# Side-chain preferences of a minibinder against a Bacteroidota nucleic acid-binding protein

The surface that the binder covers is a mostly helical patch on a nucleic acid-binding protein from Bacteroidota. It is rich in leucine, with charged and polar side chains among the nonpolar ones. The target sequence may represent a single domain of the protein.

Target sequence: MPDVVIADTSCLILLYKIDELDLLCQLYGKVIITQDVANEFIHRVPDWIEISQDVDKQLQALLELELDKGEASSISLALKIRNATLILDDLKARKVADKLELIYTGTFGMIVKSKLAGIIESVKPIIVKIKGTNFRISEKIIEETLREAGER

The binder is a 63-residue miniprotein that meets this patch with two helices.

Starting binder sequence: MTRRGKRLFIRLLSSLAGHLRQMLADLLDSGDGSRPARAEIRQIYRNLPFLRDYKQMLRRQLQ

The two are predicted to dock like this:
């Protein structure tokens, strides 16, 4: 278990749309987001999510040359925290995180971990819910998620 | 930020600077005088010194 989990906007929006935001709390307990991610989310932020203002604005401004504001602020926050894991889905943001040797997972990786931890019994109902949204999910991602969850 | 984090970020900033210089060269060579193109050129001219100065600051911290 990481000491701190920092969530990006895409994860929050997807989980909110499928009414599964609580998975983050059940899996990680404490989740931190930046003010910029909170602003992008636009919905009420649950009490178990901490909004951090502790972001180096100059460092964030430099990251924004390549990344969206939510991603740049999240990575900036992660650089200040010794044992943080980011939840990032965007490939460009992940490449920057790789170059900075930051630890990250994705939204589907978090869902798999929820199943493996026994918080949910199967990822299949979650996948069904995601398919009911505007969110695009490839068959390759679905198969990988099922396989990693031991449901293939 | 750790010493290794600073070194990695300096490397990232050098890559970004190269990207910005290439974009600037492309914009100037295109001859595009439009308002968006001029705005982008001005932004690059602001960003390159900021990038350089931030890298210098990190290098001083590393000694």

One stretch of the target contributes the helical residues Q58, L59, L62, L63, L65 and E66, preceded by D56 in a loop. Another contributes the helical residues V96, K99 and L100, followed by E101 in a loop. Target L79, also in a helix, completes the site.

All structures and binding changes described here are computational predictions, and none is confirmed by measurement. Each design makes one mutation in the current lead, the best binder up to that point, and is compared with it. The starting sequence is the first lead.

## 1. M to Y at position 1

The predicted binding change for M to Y at position 1 is a large decrease. Binder M1 lies in a loop at the start of the chain and only grazes target L59 and L79. With Y1, the binder has no reliable placement on the target. A rigid aromatic ring may be harder to accommodate here than flexible methionine.

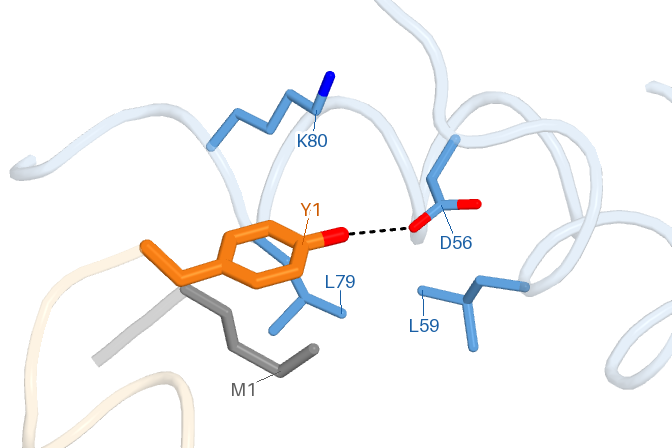
M to Y at binder position 1, with the old side chain in gray, the new one in orange and target D56, L59, L79 and K80 in blue. Throughout, dashed lines are the polar contacts of just the one model drawn; only those that persist from model to model count as bonds in the text.

## 2. L to G at position 51

As a result of L to G at position 51, much of the predicted affinity is lost. L51, in binder helix 2, rests against target L62 and L65, whereas the glycine variant yields no dependable complex. Glycine removes the nonpolar side chain and tends to destabilize helices, and either effect could contribute.

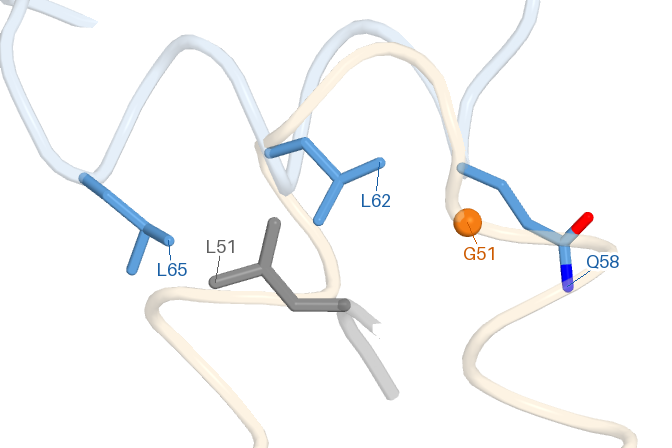
L to G at position 51, superimposed on the current lead's pose, with target Q58, L62 and L65.

## 3. L to Y at position 8

The design with L to Y at position 8 is predicted to have lower affinity. L8, in binder helix 1, lies against target L100 and E101. The bound arrangement becomes uncertain with tyrosine, whose larger, hydroxyl-bearing ring may fit this spot less well.

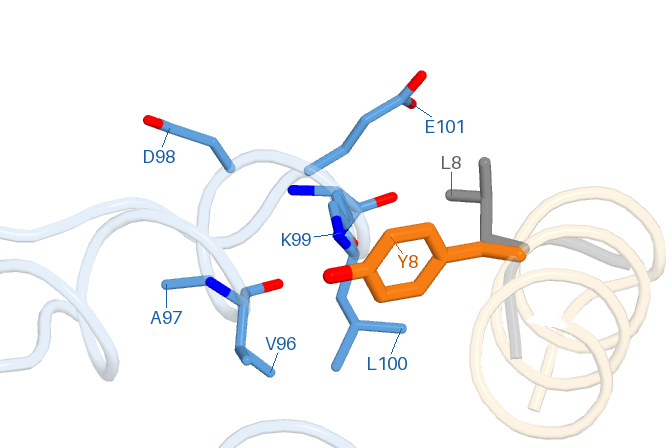
L to Y at position 8, overlaid on the current lead's pose, with target residues V96 through E101.

## 4. L to F at position 8

Under L to F at position 8, modelled binding is far worse. The contacts of binder L8 with target L100 and E101 give way to a poorly defined complex. Phenylalanine has no hydroxyl, so the two aromatic results suggest a problem of bulk or shape more than polarity.

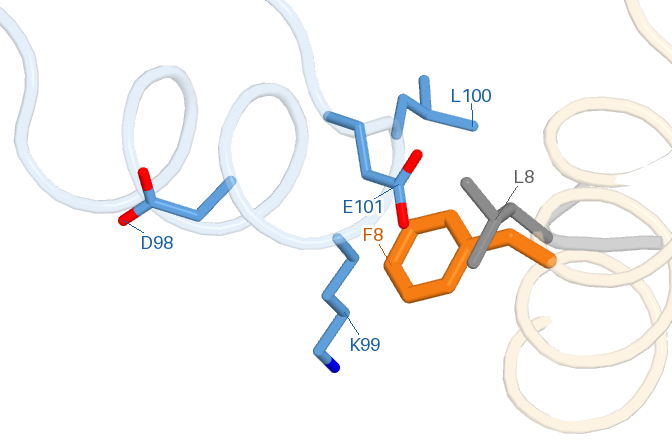
L to F at position 8, beside target D98, K99, L100 and E101.

## 5. L to I at position 16

For L to I at position 16, the computed change in binding is a large increase. L16, in binder helix 1, contacts target E66. I16 keeps that contact and also reaches target L65, while binder N47 in helix 2 comes to rest on L65 too.

Isoleucine is the same size as leucine but branches closer to the backbone, a shape that may let both helices settle around target L65. This design becomes the current lead, and I16 is carried forward.

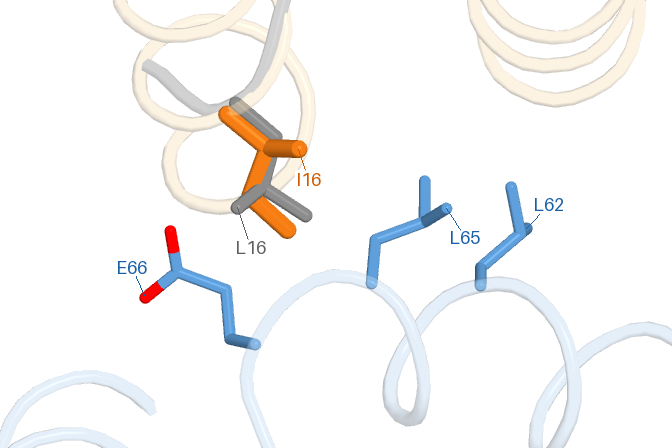
L to I at position 16, with target L62, L65 and E66.

## 6. N to M at position 47

With N to M at position 47, predicted affinity falls sharply. Both side chains touch target L65 from binder helix 2, but the variant loses a contact that binder F50 makes with target Q58 in the current lead. This small difference does not readily explain so large a drop. Offering a target leucine a more hydrophobic partner does not guarantee a gain.

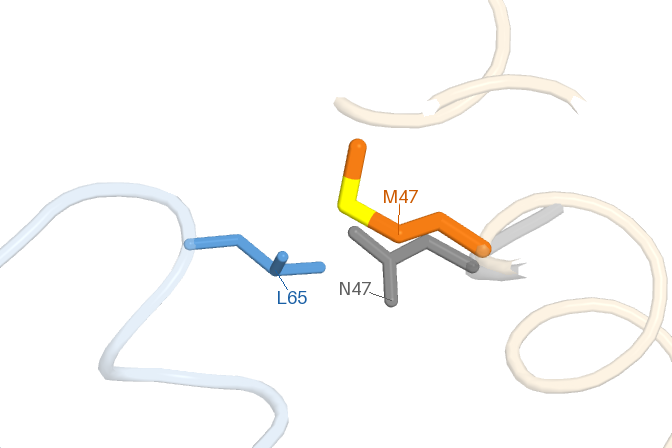
N to M at position 47, next to target L65.

## 7. I to L at position 10

The variant carrying I to L at position 10 is expected to have about the same affinity. Neither side chain makes a persistent target contact from this position in binder helix 1, which probably explains the tolerance. The current lead keeps I10.

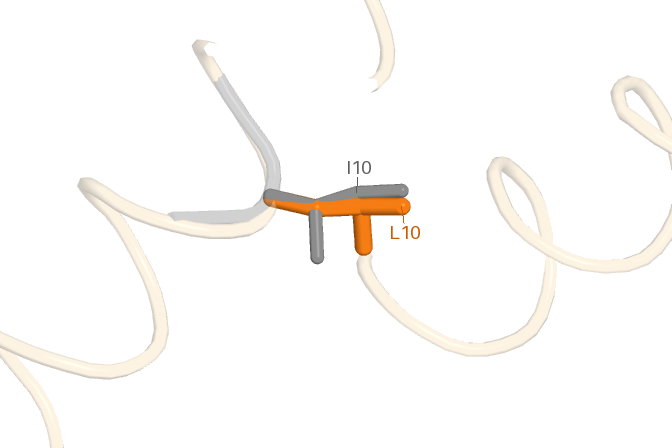
I to L at position 10, with no target residue near enough to be drawn.

## 8. L to W at position 13

Under L to W at position 13, predicted binding is much weaker. L13, in binder helix 1, makes a leucine-to-leucine contact with target L62, and the tryptophan variant cannot be placed with confidence. The large indole ring plausibly crowds a space that suits a smaller aliphatic group.

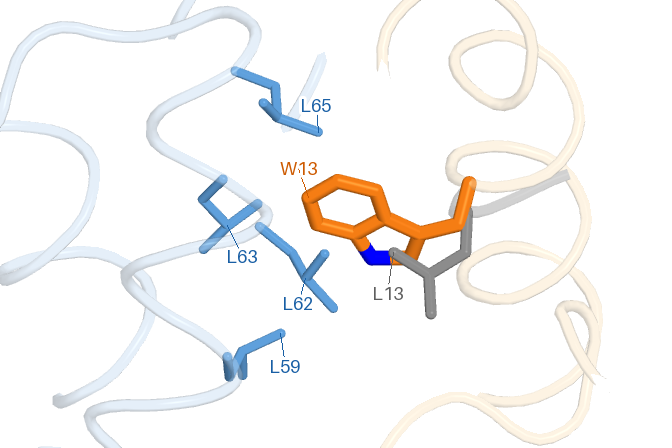
L to W at position 13, with target L59, L62, L63 and L65.

## 9. F to A at position 50

The predicted effect of F to A at position 50 is an increase in binding. F50, in binder helix 2, lies across target Q58, A61 and L62, whereas A50 only brushes L62. Elsewhere, binder Y54 gains a hydrogen bond to target D56, and binder F9 loses its contact with target L62.

Removing the ring may allow helix 2 to seat more comfortably, and alanine also favors helical structure. A side chain that covers more of the target is therefore not always the better choice. This design, with I16 and A50, becomes the current lead.

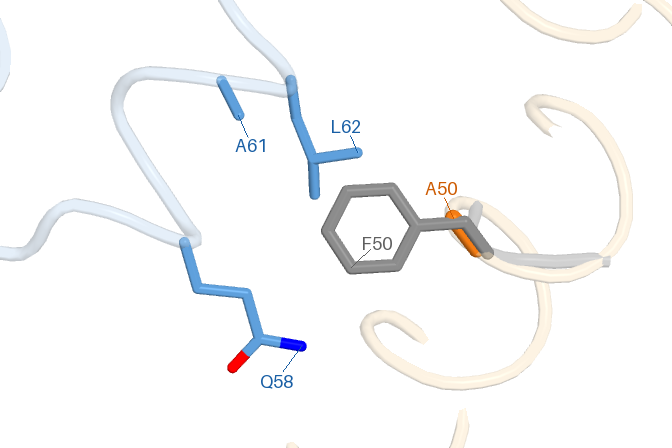
F to A at position 50, with target Q58, A61 and L62.

## 10. Y to M at position 54

As a result of Y to M at position 54, little predicted affinity is gained or lost. Y54, in binder helix 2, hydrogen-bonds to target D56 and sits against Q58, L59 and L62. M54 preserves the packing without the hydrogen bond, and binder F9 picks up target L79. The bond thus appears dispensable, or its loss is offset. Y54 stays in the current lead.

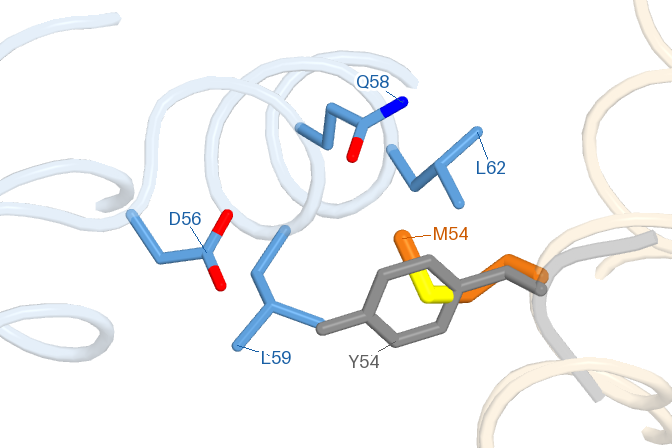
Y to M at position 54, with target D56, Q58, L59 and L62.

## 11. L to M at position 51

The mutation L to M at position 51 is computed to roughly preserve affinity. Binder L51 touches target L62 and L65, while M51 retains only L65 and binder F9 regains target L62. Methionine, also nonpolar and similar in size, seems an adequate substitute, but it is not carried forward.

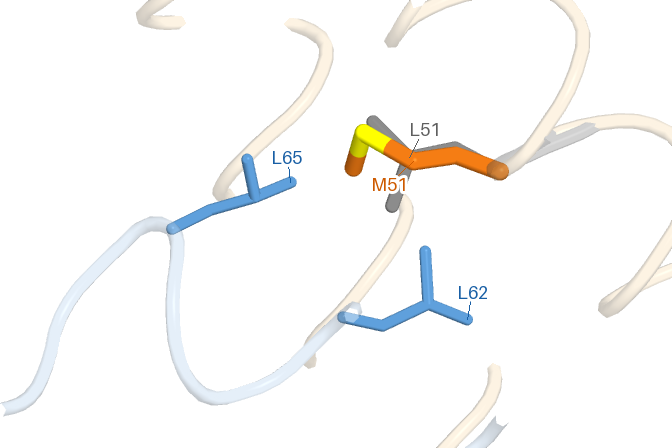
L to M at position 51, beside target L62 and L65.

## 12. L to I at position 8

Under L to I at position 8, computed binding is far poorer. Binder L8 sits against target L100 and E101, but no well-defined complex emerges with I8. Size and hydrophobicity hardly change, which points to branching as the cause. The same exchange helps at position 16, so its value depends on the surroundings.

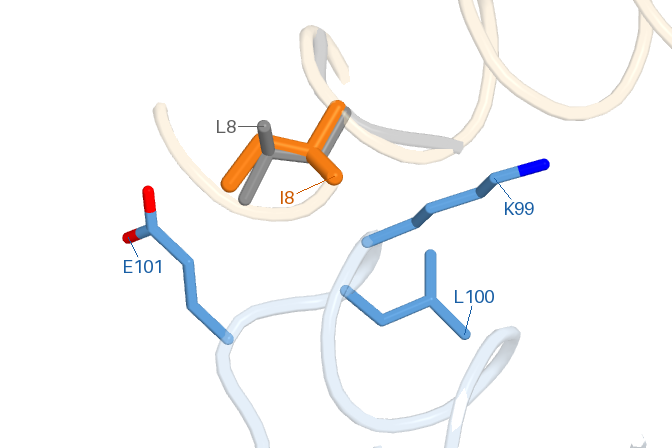
L to I at position 8, superimposed on the current lead's pose, with target K99, L100 and E101.

## 13. L to K at position 8

For L to K at position 8, the modelled change in binding is a steep decrease. Lysine could in principle pair with target E101, which binder L8 touches along with L100, but the variant has no trustworthy bound position. A charged chain probably replaces leucine poorly against target L100, and nearby target K99 may repel it.

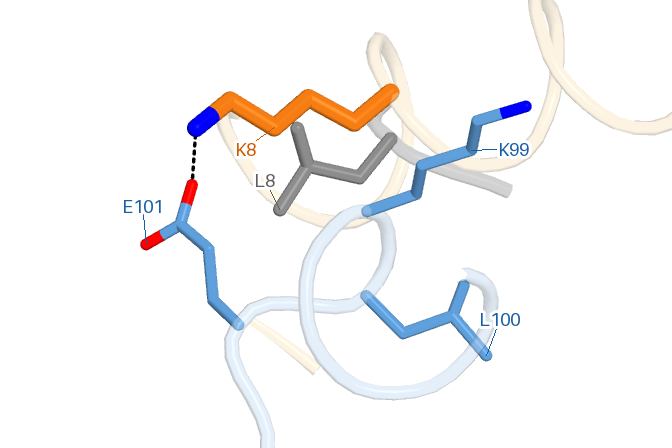
L to K at position 8, near target K99, L100 and E101.

## 14. L to Q at position 12

Following L to Q at position 12, a great deal of predicted affinity is lost. L12 lies one turn beyond L8 in binder helix 1 and also contacts target L100. With glutamine, the docking is uncertain. A polar amide is costly to bury without hydrogen-bond partners, which may make it a poor match for the target leucine.

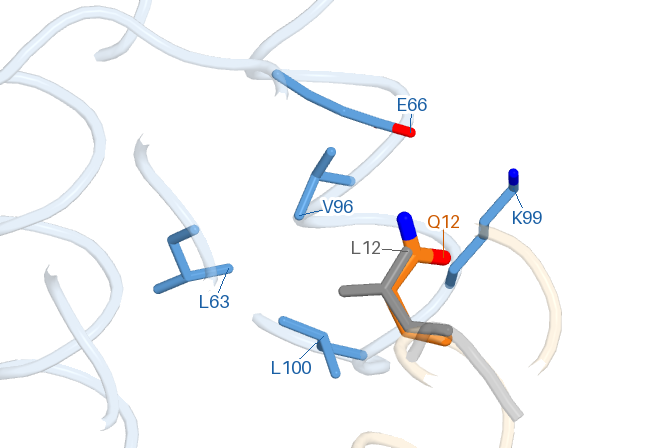
L to Q at position 12, with target L63, E66, V96, K99 and L100.

## 15. Y to L at position 54

The design with Y to L at position 54 is predicted to have much lower affinity. Binder Y54 engages target D56, Q58, L59 and L62, whereas the leucine variant gives no reliable arrangement. The missing hydrogen bond is not a sufficient explanation, since methionine is tolerated without it. Leucine's particular shape may be responsible, but the contacts do not settle this.

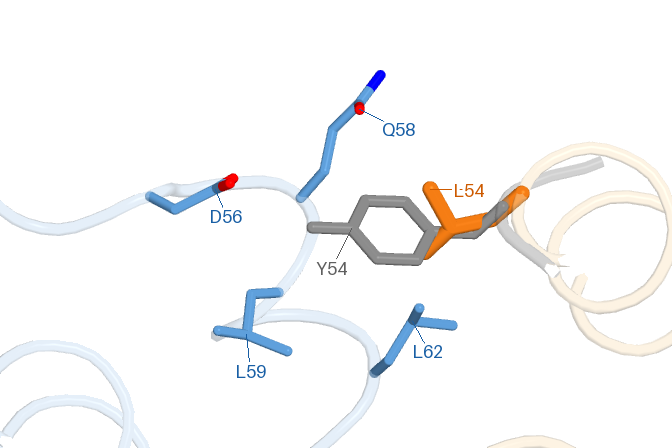
Y to L at position 54, beside target D56, Q58, L59 and L62.

## 16. R to I at position 4

Under R to I at position 4, binding is expected to be worse. R4, in binder helix 1, forms a salt bridge with target E101, while the shorter, uncharged I4 scarcely reaches that glutamate. Loss of the charge pair is the likely cause.

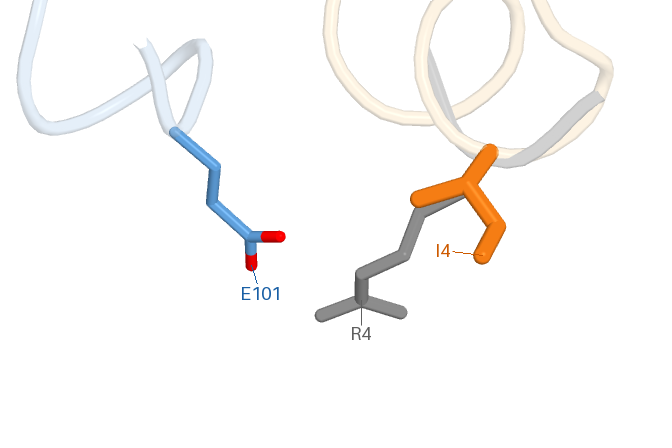
R to I at position 4, with target E101.

## 17. F to Y at position 9

The computed binding change for F to Y at position 9 is a large decrease. F9, in binder helix 1, nestles among target L59, L63 and L100, and with Y9 the binder's placement is unresolved. Tyrosine adds only a hydroxyl, which suggests that this leucine-lined site tolerates extra polarity or length poorly.

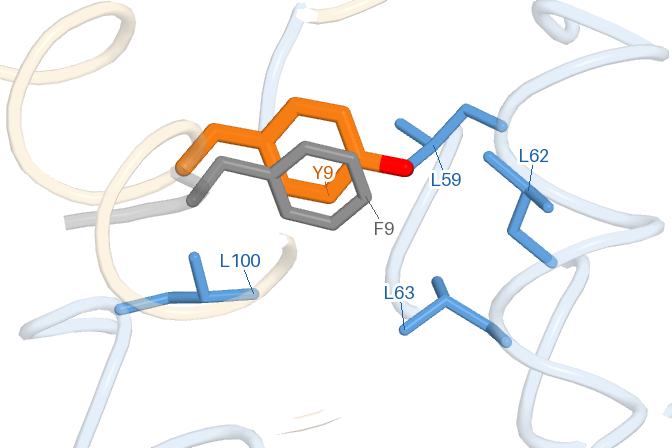
F to Y at position 9, with target L59, L62, L63 and L100.

## 18. Y to V at position 54

With Y to V at position 54, modelled affinity is essentially unchanged. Binder V54 keeps the contacts with target Q58 and L62 but gives up L59 and the hydrogen bond to D56, while binder F9 gains target L79. Because valine and methionine are tolerated and leucine is not, neither size nor hydrophobicity alone explains this position. The current lead retains Y54.

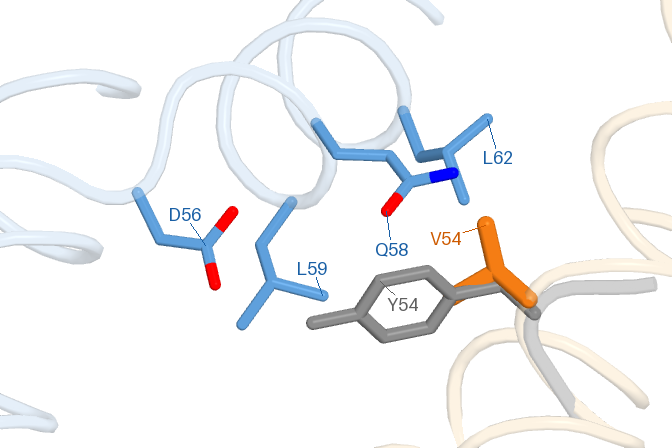
Y to V at position 54, near target D56, Q58, L59 and L62.

## 19. F to L at position 9

The mutation F to L at position 9 is predicted to enhance affinity greatly. Binder L9 keeps the contacts of F9 with target L59 and L100 but no longer reaches L63. Binder Y54 now presses against target D56 as well as hydrogen-bonding to it.

A smaller aliphatic side chain may fit among the target leucines more easily than a flat ring, in keeping with the poor result for tyrosine. This design becomes the current lead.

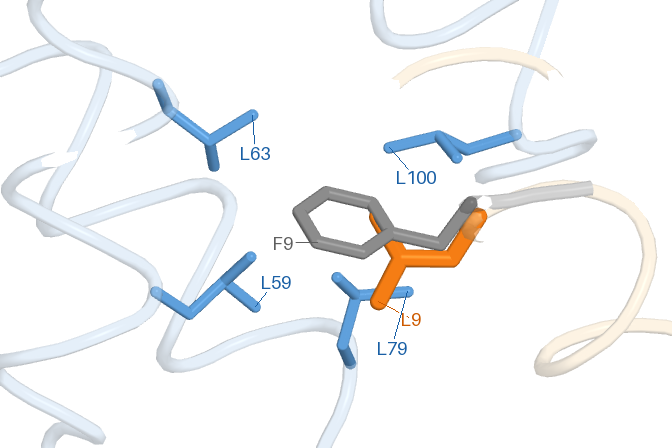
F to L at position 9, with target L59, L63, L79 and L100.

## The best design and what the target favors

Design 19 is the best overall, combining L to I at position 16, F to A at position 50 and F to L at position 9. Its predicted binding is far better than that of the starting sequence, and its interface is modelled with confidence.

Final binder sequence: MTRRGKRLLIRLLSSIAGHLRQMLADLLDSGDGSRPARAEIRQIYRNLPALRDYKQMLRRQLQ

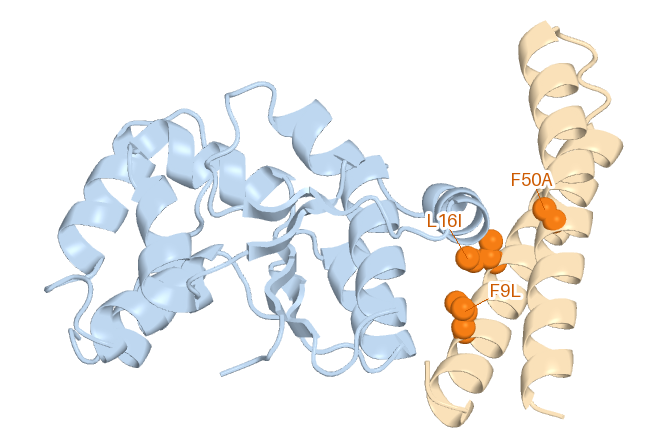
The whole final complex, with the target in pale blue, the binder in pale orange and the side chains that differ from the start as orange spheres.

The predictions favor a binder that meets the target's leucines with medium-sized aliphatic side chains. In binder helix 1, L8, L9 and L12 gather around target L100, with L9 also touching target L59. Binder L13 covers target L62, and I16 covers target L65 and E66. Shape matters alongside hydrophobicity: leucine is preferred to every alternative tried at positions 8 and 9, whereas isoleucine is preferred at 16.

In binder helix 2, the predictions favor alanine over phenylalanine at position 50, and leucine or methionine at 51. Position 54 accepts tyrosine, methionine or valine against target Q58 and L62, although the alternatives at 51 and 54 are assessed only with F9 present. Among the polar interactions, the salt bridge from binder R4 to target E101 appears worth keeping, while the hydrogen bond to target D56 appears optional. Binder N47 beside target L65 and binder M1 beside target L79 each outperform the one replacement tried.

The predictions argue against aromatic rings at binder positions 1, 8, 9, 13 and 50, and against lysine at 8 or glutamine at 12, where the binder faces target L100. They also disfavor isoleucine at 4 and 8, methionine at 47, glycine at 51 and leucine at 54.